Side-chain swaps in a nanobody against a DUF4911 protein

The target was the DUF4911 domain-containing protein from Carboxydocella.

Target sequence: MAKRYRGQGGVSTVRPGGHPEEVFLKIKIAPGCIRYLKNILEGYEHLAFMVPLNGREGIVALHTTSSLKNNLIAVLENLPFPVVFLYD

Starting nanobody, numbered sequentially along the chain: QVQLQESGGGLVQAGGSLRLSCAASGTSIRYYSVGWYRQAPGKERELVAGINSKDGTVYADSVKSRFTISRDNAKNTVYLQMNSLKPEDTAVYYCAAADPRSLQPIYWGQGTQVTVSS

In silico complex, binder last:
């Protein structure tokens, strides 16, 4: 897992050891909304791939590309349930 | 340059209340995702509560209904109201802020100690 300290920039950018265009966002939602979010993201083919990090606490990683990151954030900010971006 | 300063911690008896403040300077907090985290000795740091730029909120299951996170954009401050405190809430509490669109660093406060005696 990539380090998330002061010297690494934002919530997430480029994963250590990953492709330069690959980025991820770590988020928290209500645990009962995980399936909802997965279904919504599947409707946006190619927008993001979800990996649960702590399903009981509703913490997931969303893998996307640098070119789609702002589109992903816009989708997340307009969902019918709260999404909070996290930091390590 | 962005700085976050926590305040409001202290010693309180179980069942009591505290209100933590996270005052930001050097930027407007309204655009940030802000979280309160805590870390007790020998434990991993955990997210307690978070608030996004649209005032959506999330809570750890262990504090749900007892803690409330809020933001006052005019004072550039995020609060954590902690009610019905328990000894297991004892920890150092940190606020952190980041803009998910930005490559800027994640900004952390210095932490404030909360101690709940039984």

All structures and effects on binding described here were computed, not measured.

The first variant carried N52→L in the nanobody's CDR2, and its predicted binding was much weaker than that of the parent, the starting design. N52 had donated a hydrogen bond to the backbone of target V83 while resting against V84. Leucine is similar in size but has no amide, and losing that bond may explain why the variant had no reliable placement on the target.

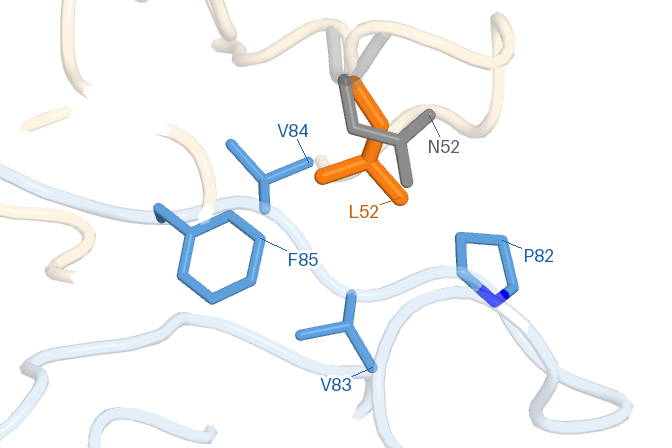
N52→L laid onto the parent's pose beside target V83 and V84, with the old side chain gray, the new one orange and target residues blue. These views use one predicted model apiece and draw its polar contacts as dashes; the description keeps to bonds found in a majority of the models.

The swap A98→V in CDR3 gave much higher predicted affinity. Alanine had reached only target Y87, whereas valine lay against F85, L86 and Y87. Its two extra methyl groups probably filled space along this hydrophobic stretch, burying more nonpolar surface. This variant became the parent.

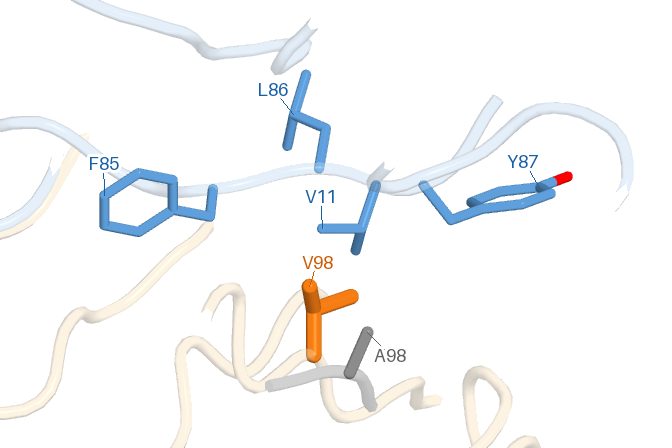
A98→V with target F85, L86 and Y87.

With S53→T in CDR2, the modelled interface deteriorated sharply. S53 had only grazed target E77, and the threonine variant could not be positioned with confidence. Threonine keeps the hydroxyl and adds a methyl branch, which might have disturbed the loop, but so slight a contact does not explain the result.

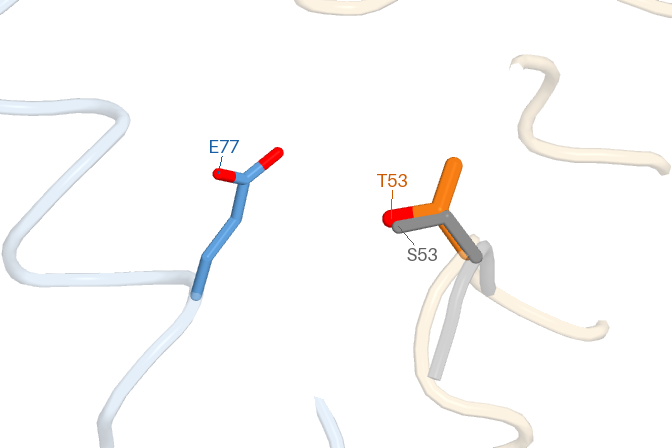
S53→T laid onto the parent's pose near target E77.

In CDR1, S33→N made predicted binding far weaker. The serine had sat against target F85 and formed a hydrogen bond to its backbone. Asparagine can also form hydrogen bonds, but its larger amide may not have fitted so close to the target's main chain. No dependable complex emerged.

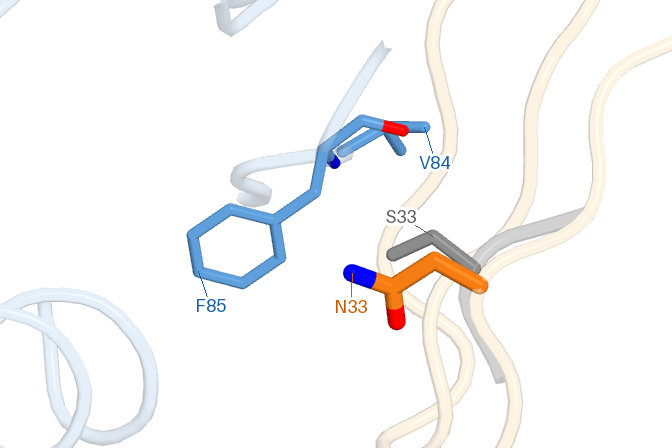
S33→N laid onto the parent's pose beside target V84 and F85.

Predicted affinity was essentially unchanged by L103→F in CDR3. In the parent, L103 had no consistent contact with the target, while the phenylalanine reached R6, G7 and T13 near the target's N terminus. This glycine-rich segment may be too flexible for contacts with it to count for much. The parent kept its leucine.

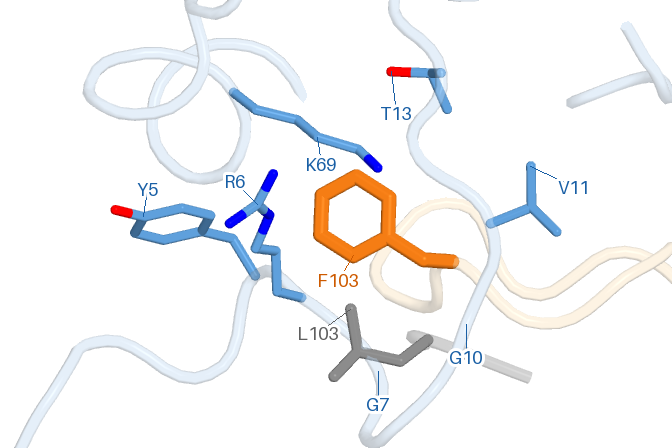
L103→F with target residues including R6, G7 and T13.

The CDR2 swap V58→Y lowered predicted affinity greatly. V58 had nestled against K28, in a strand of the target, and against V84. A compact hydrophobic group suits the aliphatic part of a lysine and a neighbouring valine. The tyrosine ring was plausibly too large for that space, and the variant's placement was uncertain.

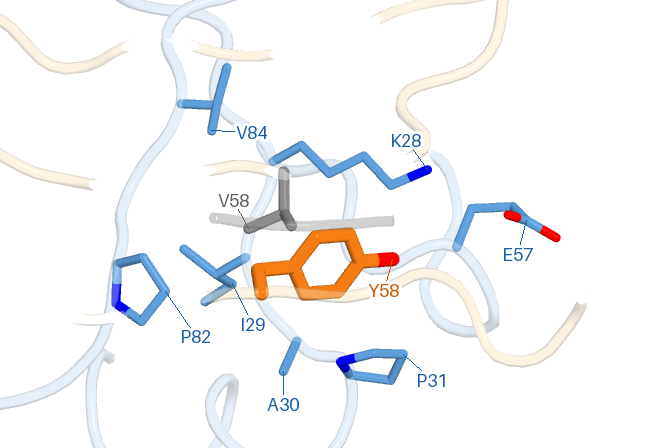
V58→Y with target residues including K28, I29 and V84.

For S33→A, predicted binding was much weaker, with no trustworthy binding arrangement. Alanine lacks the hydroxyl through which serine had bonded to the backbone of target F85, and it adds no bulk. Together with the asparagine variant, this suggested that the position needed both small size and a hydrogen-bonding group.

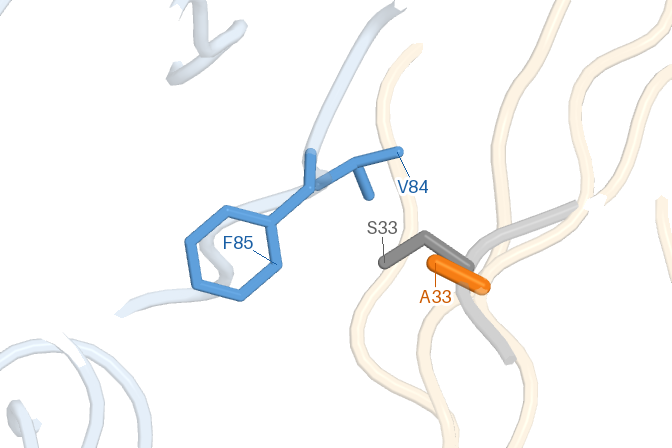
S33→A laid onto the parent's pose beside target V84 and F85.

The modelled interface deteriorated severely with P100→E in CDR3. The proline ring had lain against I73, on a target helix, and against F85, while its backbone accepted a hydrogen bond from target K69. Glutamate would bring a charge to this nonpolar patch and free a backbone that proline had restrained. Either could account for the lack of a well-defined complex.

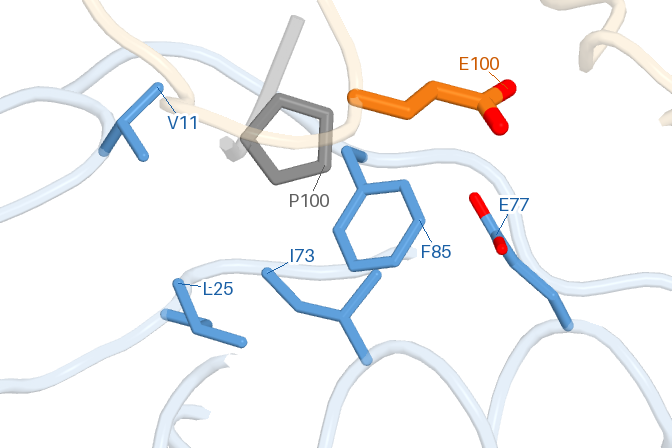
P100→E laid onto the parent's pose among target residues including I73, E77 and F85.

Another CDR2 variant, I51→F, had far lower predicted affinity. I51 had made only marginal contact with target V84, so the contacts leave the variant's uncertain docking unexplained. This position usually points into the nanobody's own core, where an aromatic ring might have displaced the loop carrying N52.

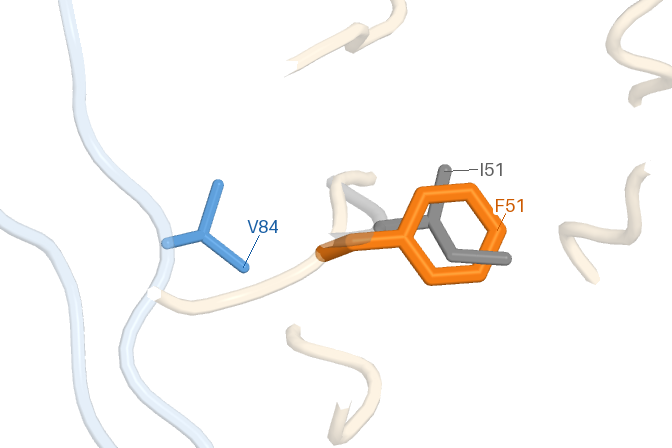
I51→F laid onto the parent's pose near target V84.

With P100→L, predicted binding was far weaker, and no binding mode could be assigned reliably. Leucine should be chemically compatible with target I73 and F85, against which the proline had rested. Since a charged and a hydrophobic replacement fared alike, the compact ring or its hold on the CDR3 backbone probably mattered more than nonpolar character alone.

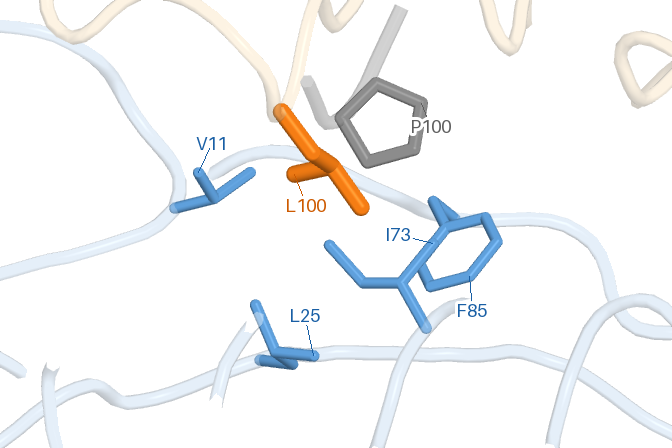
P100→L with target V11, L25, I73 and F85.

At the next position in CDR3, R101→L brought a large drop in predicted affinity. Arginine had served two purposes on the target helix, lying along I73 and forming a salt bridge with E77. Leucine could offer a hydrophobic surface but no charge. Loss of the ion pair was a likely reason that the variant found no convincing position.

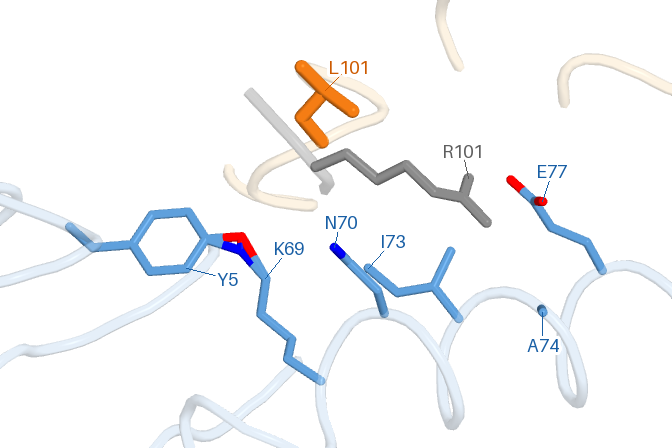
R101→L laid onto the parent's pose beside target residues including K69, I73 and E77.

The swap G56→W in CDR2 caused the modelled interface to deteriorate greatly. G56 had just brushed target P82 and V84, and the tryptophan variant was not placed with any certainty. There may have been no room for an indole ring, or the turn may have required backbone angles that glycine adopts more easily than other residues.

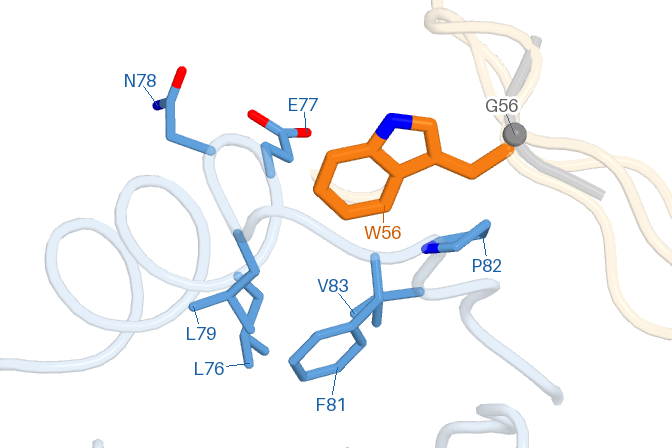
G56→W laid onto the parent's pose near target residues including E77, P82 and V83.

At the end of CDR3, Y107→P made predicted binding stronger. The tyrosine had made no lasting contact with the target, but proline rested against target Y87. Elsewhere in the nanobody, framework Y37 gained a hydrogen bond to the backbone of Y87, A96 came against that residue, and the R101 backbone bonded to target K69, although V98 lost touch with Y87. Proline rings sit well on aromatic side chains, and this one may also have reshaped the base of the loop. The variant became the parent, carrying V98 and P107.

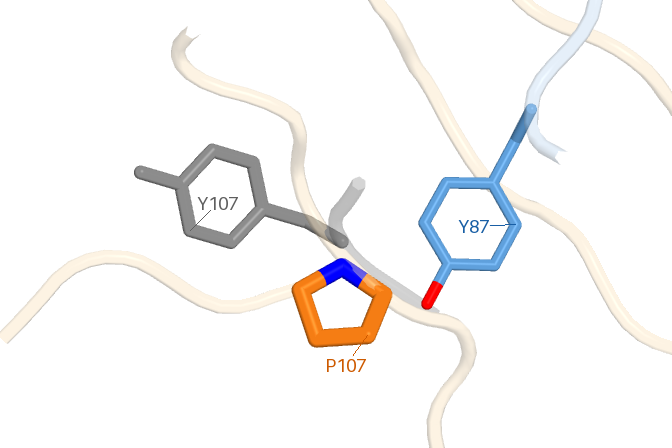
Y107→P beside target Y87, with the earlier nanobody laid onto the new pose.

Predicted affinity fell steeply with V58→I. Isoleucine kept valine's contacts with target K28 and V84 and added I29, while nanobody V98 regained Y87 and L103 reached target L25. However, nanobody N52 no longer lay against V84, P100 parted from I73, and the R101 backbone lost its bond to K69. One extra methylene may have nudged the nanobody out of its fit, which agreed with the tyrosine variant in suggesting little spare room here.

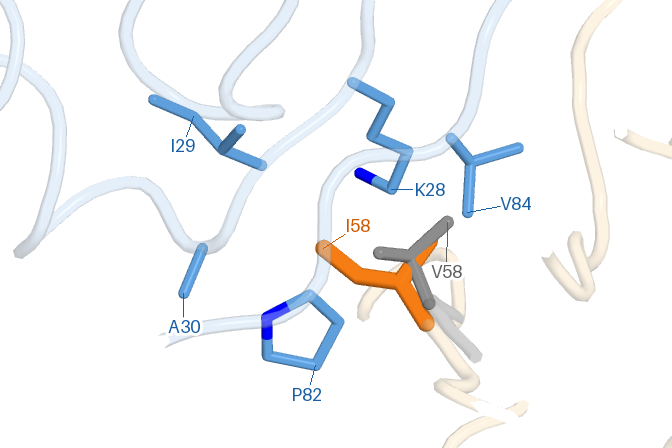
V58→I with target residues including K28, I29 and V84.

The variant N52→F showed much weaker predicted binding and did not settle into a credible complex. Like leucine, phenylalanine could not replace asparagine's hydrogen bond to the backbone of target V83. Although V83 and V84 have hydrophobic side chains, the nanobody apparently needed a polar group here to meet their main chain.

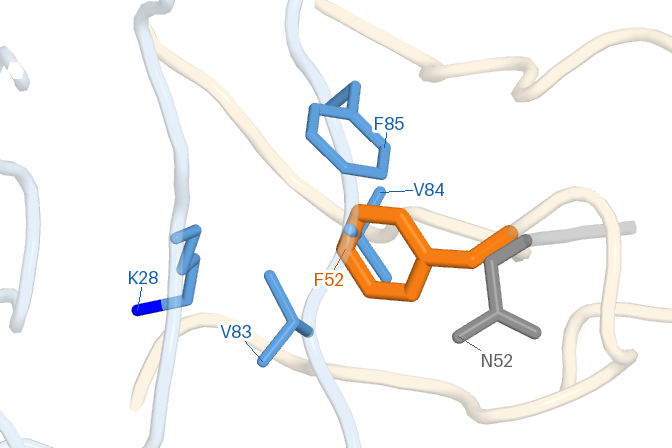
N52→F laid onto the parent's pose beside target K28, V83, V84 and F85.

With S33→L, the modelled interface deteriorated drastically, leaving the nanobody's position in doubt. Leucine might seem a natural partner for target F85, but it added bulk and removed serine's hydrogen bond to that residue's backbone. The asparagine, alanine and leucine variants were all consistent with a tight site requiring a small hydroxyl-bearing side chain.

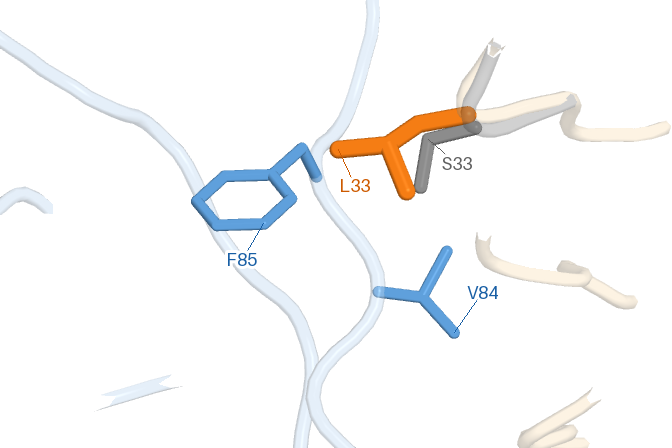
S33→L laid onto the parent's pose beside target V84 and F85.

The charge reversal K54→D in CDR2 gave much lower predicted affinity. In the parent, the lysine had lightly touched target E77. The aspartate formed a salt bridge with target R35 instead, and the nanobody's pose shifted. Repulsion from E77 may have disfavored the original arrangement, and the new ion pair evidently did not make up for the move.

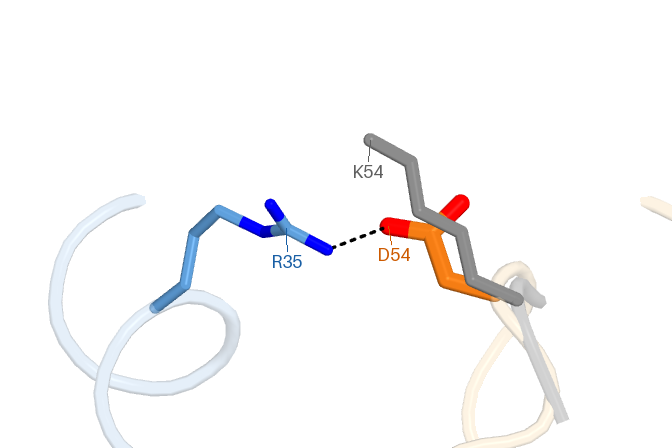
K54→D with target R35, the earlier nanobody laid onto the new pose.

Predicted binding was stronger after the CDR3 swap P105→R. Proline had rested against target Y87; arginine kept that contact and added a hydrogen bond to the Y87 backbone. Nanobody V98 also recovered its contact with Y87. The long side chain probably helped by lying along the tyrosine while its polar end reached the main chain. This swap was retained.

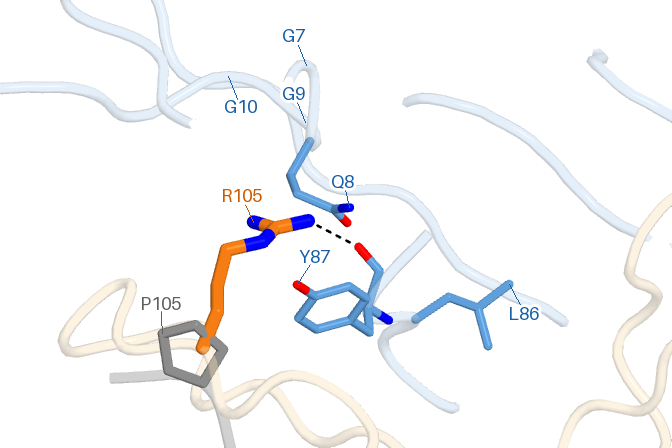
P105→R with target residues including G9, G10, L86 and Y87.

That variant was the best design overall. It combined A98→V, Y107→P and P105→R, all in CDR3, and had a confidently modelled interface with far higher predicted affinity than the starting nanobody.

Final nanobody: QVQLQESGGGLVQAGGSLRLSCAASGTSIRYYSVGWYRQAPGKERELVAGINSKDGTVYADSVKSRFTISRDNAKNTVYLQMNSLKPEDTAVYYCAAVDPRSLQRIPWGQGTQVTVSS

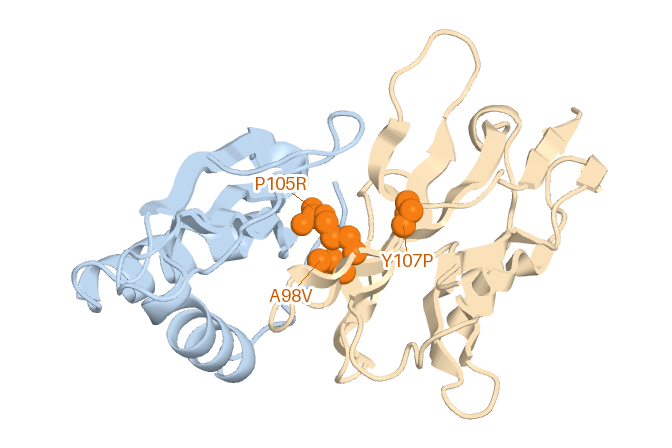
The whole final complex, with the target pale blue, the nanobody pale orange and the side chains that differ from the start as orange spheres.

The predictions favored a binder that followed the target's C-terminal stretch from V83 to D88, pairing with its backbone while covering its side chains. In the final design, nanobody N52 bonded to the main chain of V83, S33 to that of F85, Y37 to those of Y87 and D88, and R105 to that of Y87. A compact, branched hydrophobic residue at 98 covered F85 to Y87, and A96, R105, P107 and W108 also gathered around Y87. Every retained swap touched this tyrosine.

On the target's helical side, the predictions favored proline at nanobody position 100 against I73 and F85, and arginine at 101 to span I73 and pair with E77. Lysine was preferred to aspartate at 54, near the same glutamate. Against target K28 and V84, valine suited position 58 better than either larger residue tried. Nanobody L47 met target K28 and L86, and the backbones of Y59 and D61 bonded to K28 and E57, though these positions were not varied.

The predictions argued against replacing the polar side chains at 33 and 52 with hydrophobic ones, enlarging S33, giving up P100, or removing the positive charge at 101. They also disfavored added bulk at 51, 53, 56 and 58 in CDR2, even where the original residue scarcely met the target. Reaching the target's N-terminal segment from position 103 brought no predicted benefit, whereas closer packing and hydrogen bonding around Y87 accompanied the gains.